# Designing a minibinder for a Helicobacter methyltransferase

The target is an FkbM family methyltransferase from Helicobacter, possibly a single domain of the protein.

Target sequence: MKKEDVVTLKLTDEDVEYKMYLPFKETDYIQKIVNETKQPYEYDMLQAMLQRIPKGGVVLDVGMNIANHSLFLAANGYKVFSFEANPKMSAIAKKSIALNGFENKIKVYEMGVSNREEVAHFAEEIPYNYGAMSLTQGAPSSAGGGKLQAPRRP

Starting binder, 67 residues: MKIIPEEDYLVIETDDGVVIIFKSGDSVLVYYPPEVEEKFENDDELVIETAYEAMEIAQEAEEEEEQ

Computed backbone of the complex, before any changes:
Amino acid sequence: MKKEDVVTLKLTDEDVEYKMYLPFKETDYIQKIVNETKQPYEYDMLQAMLQRIPKGGVVLDVGMNIANHSLFLAANGYKVFSFEANPKMSAIAKKSIALNGFENKIKVYEMGVSNREEVAHFAEEIPYNYGAMSLTQGAPSSAGGGKLQAPRRP
Amino acid sequence: MKIIPEEDYLVIETDDGVVIIFKSGDSVLVYYPPEVEEKFENDDELVIETAYEAMEIAQEAEEEEEQ
């Protein structure tokens, strides 16, 4: 691992500091942005998330890529369970996790969450606008209560 | 289960507290209360099943909003 591919993110607003391994910082979109800004990709969204969730707890990061979001959350005191099917991305993520000693904060599942459903089969095809739409709407359904551990099958 | 999205996230009531779902680019971030940490740490199948449920809930909420 080349030292020139490791960047330090010093985030004054959160009072945290951590490192990221960016071996493709010259060609990969996310890695270029992190290298140029010294901030996590989608930093505004991550800050908004921190304002809305309680301090401490658990986060699932589904589609973690290089662990951009997972590293930020771990640095901010959360336990993270992360999913990434691409072994090239998860290898990069695991190096960043090790750089920070976050092995006990971030648990990596090298799999997609798409192997059981038609939408999950094409998870990368889910439009970003669906995500934005989900973030702008009302309160949760109370029927049956959300079941944190309830199994789901088609 | 009823899902009533807030402005920037989905809030889901559960037996263990409130679950909050954020969509961010190509990923989905789901917050769970600290009480579930030990269960998740000790049961990989539970974590995986929980992830599938969260993704289905997020998809169902988007489909209902569009129609």

The site centres on the target strand from Val58 to Val62, which pairs with the binder's fourth strand through backbone hydrogen bonds. The binder's two helices cover an adjoining target surface that includes Phe81, Phe83 and Tyr109.

All structures and binding outcomes here are model predictions, and experiments might show otherwise. Each trial mutates the parent, the best binder so far.

## Trial 1

Binder Tyr32 pairs its backbone with target Val58 and rests against Leu60, while binder Glu6 and Ile12 make no lasting contact. Is binding preserved, improved or reduced following Glu6Lys, Ile12Val and Tyr32Phe?

Prediction: Preserved, and the parent stays. Phe32 keeps both contacts, suggesting that the hydroxyl is dispensable. The binder resettles, bringing its Val30 against target Leu60.

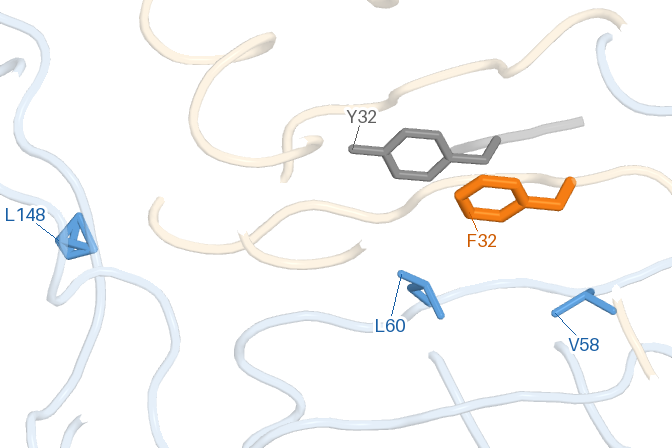
Tyr32Phe, with the old side chain gray, the new one orange, and target Val58, Leu60 and Leu148 blue. Dashes in these pictures mark polar contacts in a single prediction; the text follows the consensus of the predictions, so the two can differ.

## Trial 2

Binder Glu6, in the first strand, has no regular partner on the target. Does Glu6Asp leave binding unchanged?

Prediction: Yes, essentially unchanged, so the parent remains. Aspartate keeps the charge on a shorter side chain and likewise stays out of the interface.

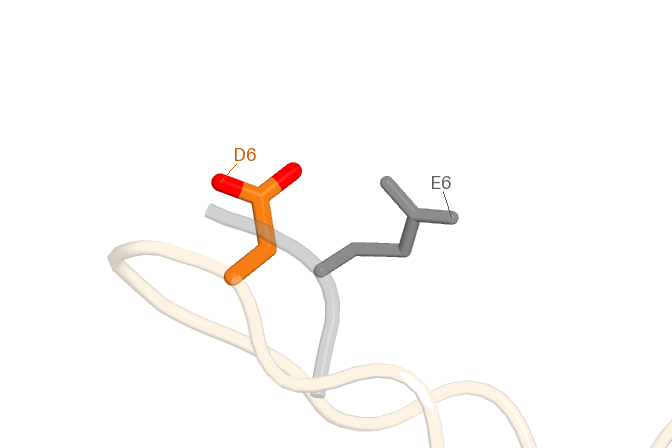
Glu6Asp, with the old binder overlaid on the new pose and no target residue close enough to draw.

## Trial 3

Binder Tyr52, in the second helix, lies against target Val113 and Ser114. Does Tyr52Leu improve on the parent's binding?

Prediction: No, binding is on a par, and the mutation is dropped. Leu52 touches target Val113 and Phe122. Binder Glu56 gains a salt bridge to target Arg116, while binder Ala51 loses target Val113, so gains and losses may cancel.

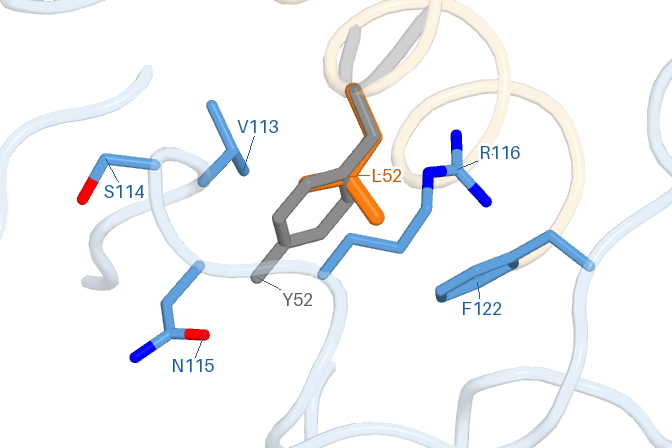
Tyr52Leu overlaid on the new pose, with target Val113, Ser114, Arg116 and Phe122.

## Trial 4

Binder Tyr32, in the fourth strand, meets target Leu60 and bonds to the backbone of Val58. Is binding increased, decreased or unchanged by Tyr32Leu?

Prediction: Increased, and this becomes the parent. Leu32 keeps those contacts and also nestles against target Val58. Among other adjustments, binder Val30 meets target Leu60. Branched leucine probably fits this aliphatic patch better than a flat ring, consistent with the lack of gain in the Phe32 variant.

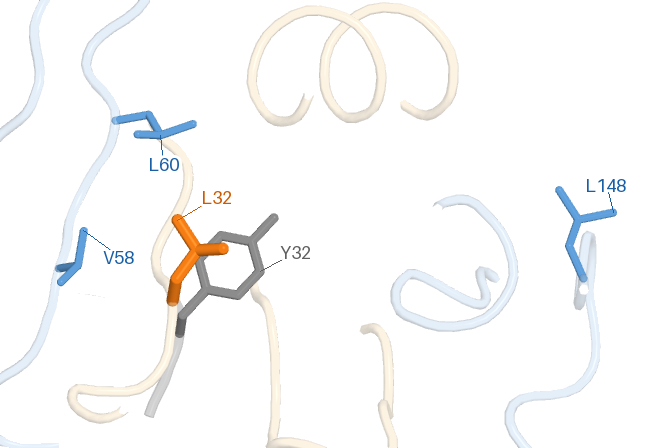
Tyr32Leu beside target Val58, Leu60 and Leu148.

## Trial 5

Binder Val28, also in the fourth strand, pairs its backbone with target Val62. Is Val28Leu worth pursuing for binding?

Prediction: Not for binding, which is about the same, so the parent stands. Leu28 keeps the pairing and adds side-chain contact with target Val62, but binder Met55 loses its own contact there. One nonpolar group may simply replace another.

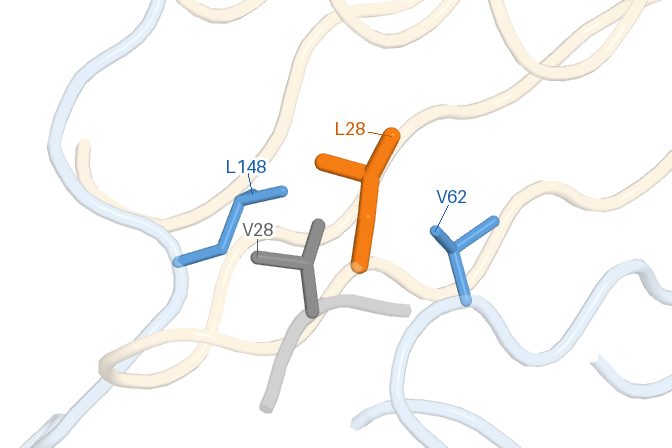
Val28Leu with target Val62 and Leu148.

## Trial 6

Binder Tyr9 hydrogen-bonds to target Arg52. Binder Leu29 touches target Met49, Val59, Asp61 and His69, and binder Tyr52 meets target Val113, Glu118 and Phe122. Where does a variant with Tyr9His, Leu29Gln and Tyr52Lys stand relative to the parent?

Prediction: Level with the parent, which is retained. His9 preserves the bond to target Arg52. Gln29 gives up target Val59 but hydrogen-bonds to Asp61, and Lys52 keeps only target Val113. The new bond might offset the losses, though the effects cannot be separated.

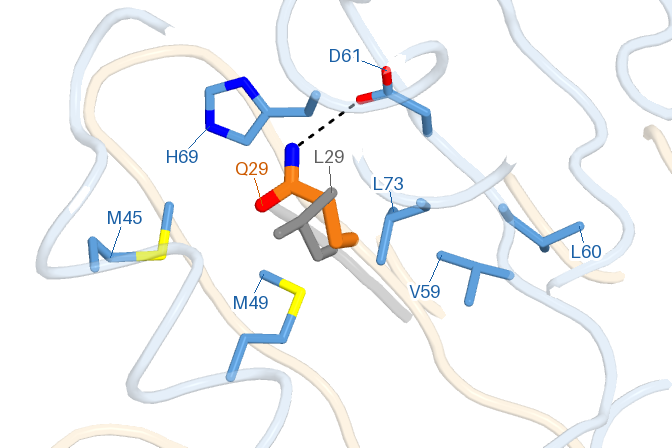
Leu29Gln among target Met49, Val59, Asp61 and His69.

## Trial 7

Binder Ile12 grazes target Leu135, binder Val28 pairs with target Val62, and binder Glu53 brushes target Ile126 and Tyr130. Do Ile12Val, Val28Leu and Glu53Leu together preserve, improve or reduce binding?

Prediction: Binding is preserved, and none is adopted. Leu28 again leans on target Val62, while Val12 and Leu53 find no lasting partners. The faint contacts lost probably contribute little.

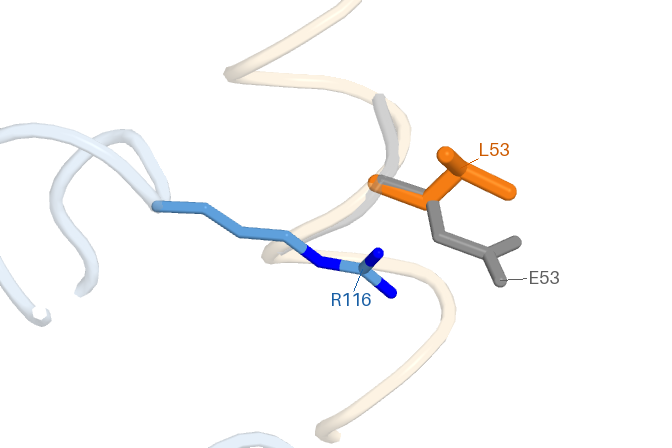
Glu53Leu overlaid on the new pose, with target Arg116.

## Trial 8

Binder Glu13, in the second strand, rests against target Ala143. Does Glu13Ala leave binding unchanged?

Prediction: No, binding goes down, so Glu13 stays. Ala13 loses the contact. Elsewhere, binder Tyr52 loses packing against target Glu118 and Phe122, and binder Glu63 loses a salt bridge to target Arg116. The cost may come from the binder's repositioning, since the local contact explains little.

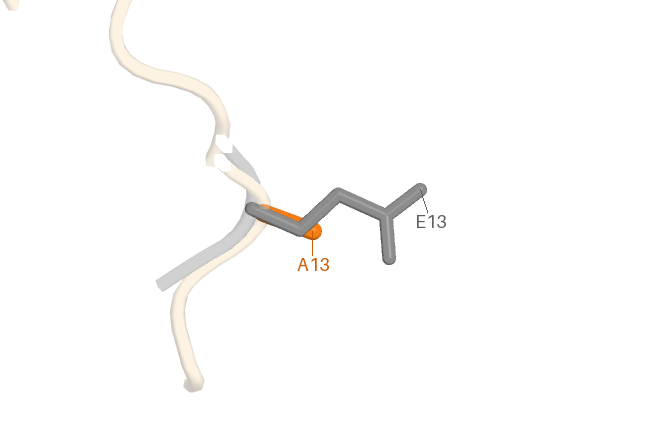
Glu13Ala overlaid on the new pose, with no target residue near enough to show.

## Trial 9

Binder Phe22, in the third strand, sits against target Met49, Arg52 and Ile53. Compared with the parent, does Phe22Lys bind better?

Prediction: No, binding is comparable, and Phe22 is kept. Lys22 touches target Met45 and Met49, while binder Tyr9 gains target Met49 but loses its hydrogen bond to Arg52. Lysine's hydrocarbon stem may partly substitute for the ring.

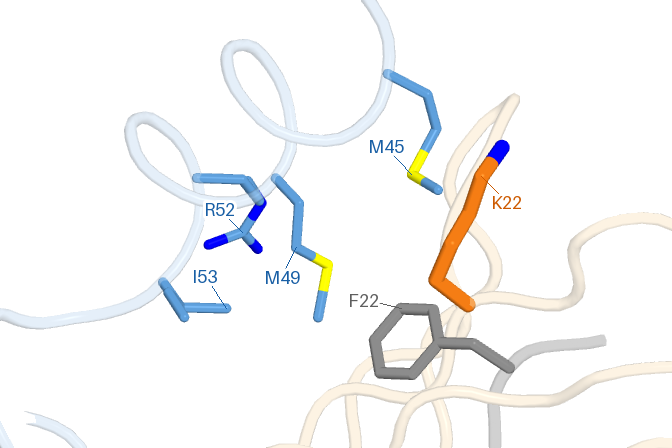
Phe22Lys with target Met45, Met49, Arg52 and Ile53.

## Trial 10

Binder Leu32 contacts target Val58 and Leu60. In the second helix, binder Asp44 forms a salt bridge with target Lys107 and a hydrogen bond with Tyr109, while binder Glu53 skims target Ile126 and Tyr130. Is binding increased, decreased or unchanged by Leu32Ile, Asp44Ala and Glu53Tyr?

Prediction: Greatly decreased, and all are discarded. Ile32 keeps its backbone bond but loses side-chain packing with target Val58. Ala44 still touches target Tyr109 but makes neither polar interaction, and Tyr53 has no stable partner. The losses at binder positions 32 and 44 are plausible causes, though neither is isolated.

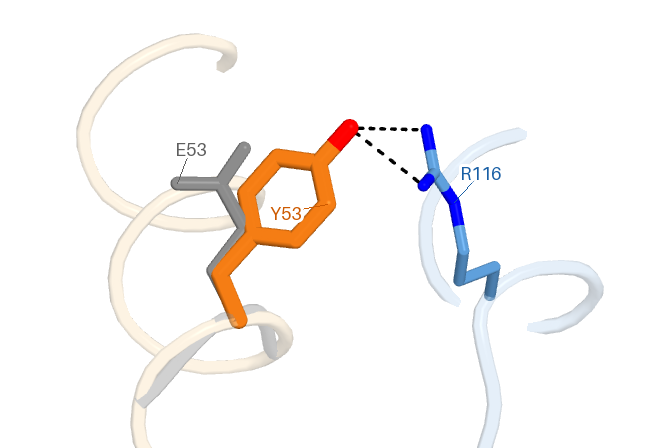
Glu53Tyr overlaid on the new pose, with target Arg116.

## Trial 11

Along the binder's second helix, Glu53 lightly meets target Ile126 and Tyr130, Ala54 has no regular contact, and Ile57 touches target Leu135. Is the combination of Glu53Tyr, Ala54Phe and Ile57Tyr worth pursuing?

Prediction: No, it binds worse, and the parent stays. Phe54 takes over target Leu135, Tyr57 disengages, and Tyr53 only grazes target Tyr128 and Ala132. Binder Thr50 loses target Leu60, so the added bulk may disturb how the helix sits.

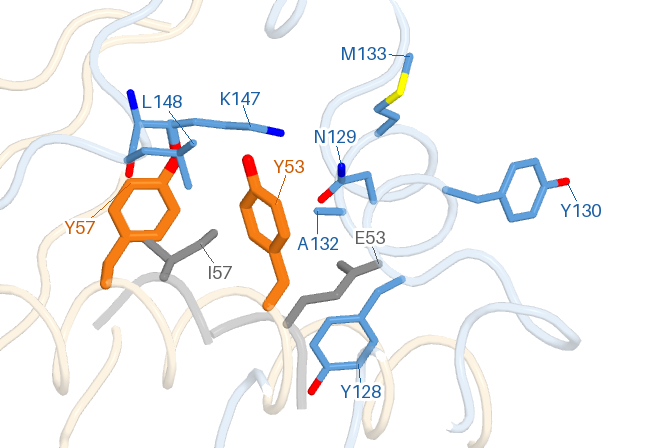
Glu53Tyr and Ile57Tyr with target Tyr128, Tyr130, Ala132 and Met133.

## Trial 12

Binder Glu37, in the first helix, touches target Val58 and Lys79. Binder Glu53 brushes target Ile126 and Tyr130, and binder Met55 lies against target Val62 and Val113. Where do Glu37Asn, Glu53Gly and Met55Arg place binding relative to the parent?

Prediction: Behind the parent, which remains. Asn37 retains only target Val58, Arg55 only target Val113, and Gly53 no lasting contact. Reduced packing could be responsible, as could glycine's tendency to loosen helices.

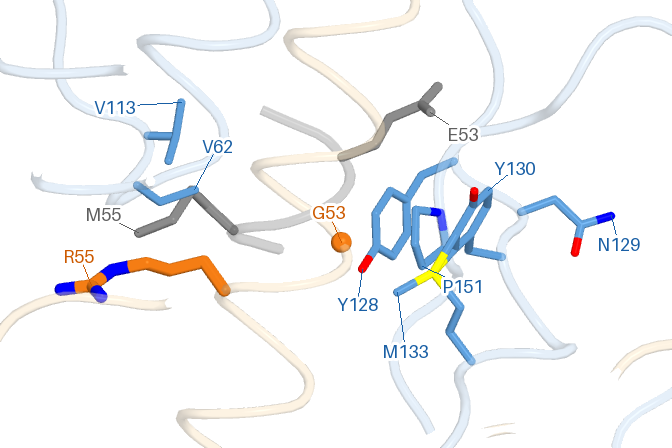
Glu53Gly and Met55Arg with target Val62, Val113, Tyr128 and Tyr130.

## Trial 13

Binder Leu29, in the fourth strand, faces target Met49, Val59, Asp61 and His69. Late in the binder's second helix, Gln59 just reaches target Arg116, and Glu65 has no regular partner. Is binding preserved, improved or reduced following Leu29Gln, Gln59Val and Glu65Arg?

Prediction: Improved, and all three pass into the new parent. Gln29 hydrogen-bonds to target Asp61, while Val59 and Arg65 add no contacts. An amide plausibly suits this partly polar pocket. However, the same bond brings no net gain in trial 6, so Gln29 cannot take sole credit.

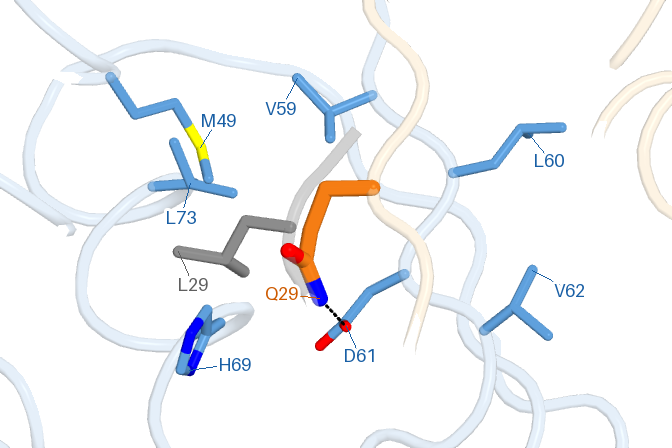
Leu29Gln with target Met49, Val59, Asp61 and His69.

## Trial 14

In this parent, Glu56 of the second helix has no persistent contact with the target. Does Glu56Arg leave binding unchanged?

Prediction: Yes, about unchanged, and Glu56 stays. Arg56 only skims target Asn115, probably too lightly for the charge reversal to matter.

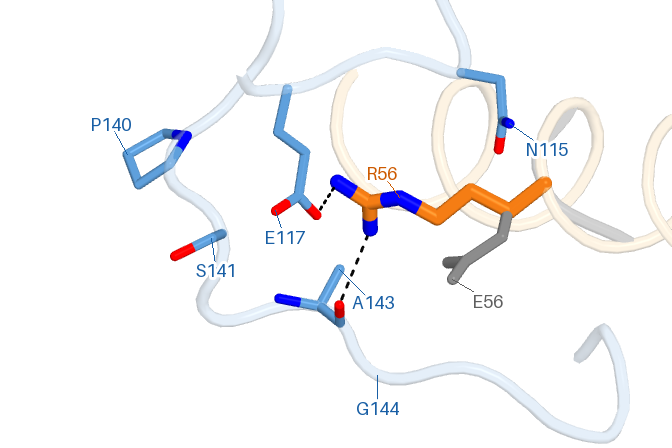
Glu56Arg overlaid on the new pose, with target Asn115, Glu117 and Pro140.

## Trial 15

Binder Val28 pairs with target Val62, binder Glu56 is unengaged, and binder Val59 grazes target Arg116. Do Val28Leu, Glu56Arg and Val59Gln improve on the parent's binding?

Prediction: No, binding is on a par, so the parent holds. Leu28 again adds contact with target Val62, Arg56 brushes target Val119 and Ala123, and Gln59 has no firm partner. That glutamine can return without evident cost suggests Val59 is not essential.

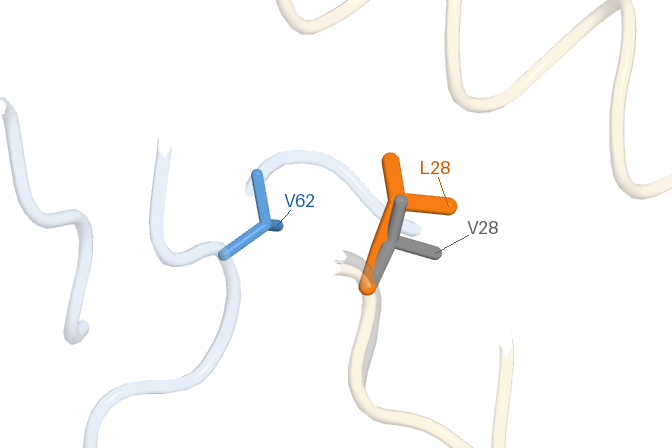
Val28Leu overlaid on the new pose, with target Val62.

## Trial 16

Binder Tyr31, in the fourth strand, lies among target Ile53, Pro54, Gly57 and Tyr78 and hydrogen-bonds to the backbone of Gly56. Is binding increased, decreased or unchanged by Tyr31Phe?

Prediction: Roughly unchanged, and Tyr31 is retained. Phe31 loses the hydrogen bond but keeps the other contacts. The ring seems to matter more than the hydroxyl, although new contacts from binder Tyr9 to target Gly146 and Lys147 may compensate.

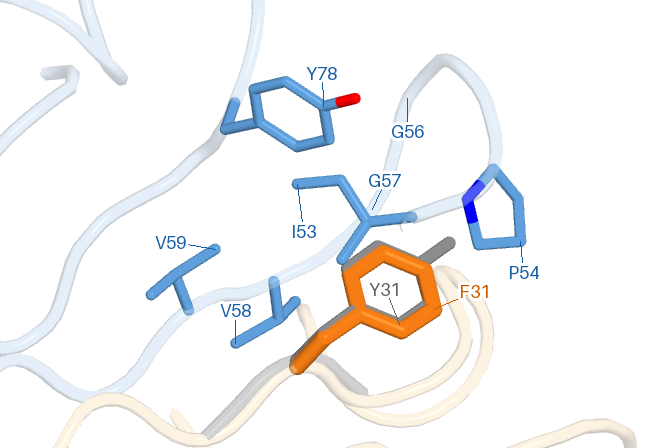
Tyr31Phe overlaid on the new pose, with target Ile53, Pro54, Gly56, Gly57 and Tyr78.

## Trial 17

Binder Met55, in the second helix, now makes only glancing contact with target Val62 and Val113. Is Met55Lys worth pursuing for binding?

Prediction: Not for binding, which stays level, so Met55 remains. Lys55 rests against target Val113 and hydrogen-bonds to its backbone. The cost of drawing a charged group out of water may cancel that gain.

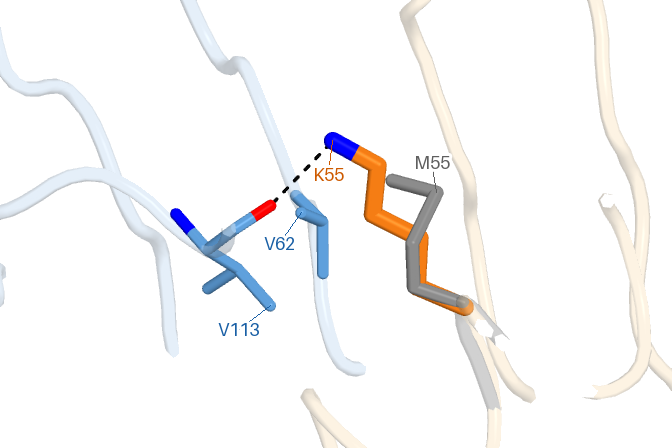
Met55Lys overlaid on the new pose, with target Val62 and Val113.

## What the target wants from a binder

The best design comes from trial 13 and carries Leu29Gln, Tyr32Leu, Gln59Val and Glu65Arg. It is predicted to bind far better than the starting design, and its interface is modelled with confidence.

Final sequence: MKIIPEEDYLVIETDDGVVIIFKSGDSVQVYLPPEVEEKFENDDELVIETAYEAMEIAVEAEEEREQ

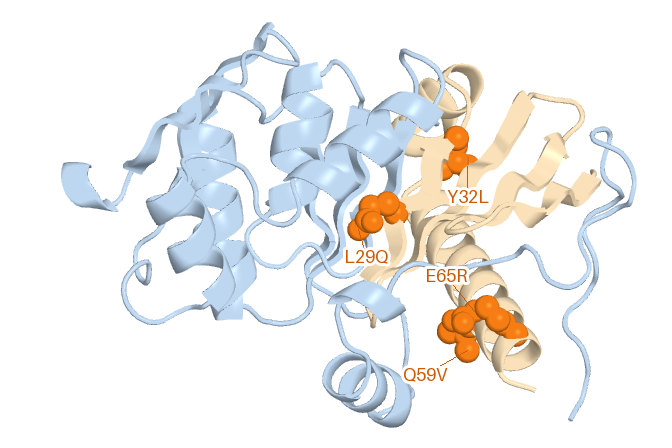
The final complex, with the target pale blue, the binder pale orange and side chains that differ from the start as orange spheres.

The predictions favor a binder strand whose positions 28, 30 and 32 pair with the backbone of target Val62, Leu60 and Val58. Leucine at binder position 32 is the only gain traced to a single mutation. Glutamine at 29 offers target Asp61 a hydrogen bond, with less certain benefit, and either tyrosine or phenylalanine serves at 31.

Around that strand, the favored design sets nonpolar binder Phe40, Val47, Ile48 and Ala51 over the target surface around Phe81, Phe83 and Tyr109. Acidic binder Glu41 and Asp44 meet target Lys79 and Lys107. These roles are inferred from the structures, as none of these positions is mutated alone. Binder Tyr9, Ile20 and Phe22 cover target Met49, Arg52 and Ile53, though position 22 also accepts lysine.

The predictions disfavor Glu13Ala, crowding aromatic rings into binder positions 53, 54 and 57, and combining Glu37Asn, Glu53Gly and Met55Arg. They most strongly disfavor Leu32Ile together with Asp44Ala and Glu53Tyr. Extra contacts at binder positions 28, 55 and 56 bring no computed gain, so a new contact alone is weak grounds for keeping a mutation.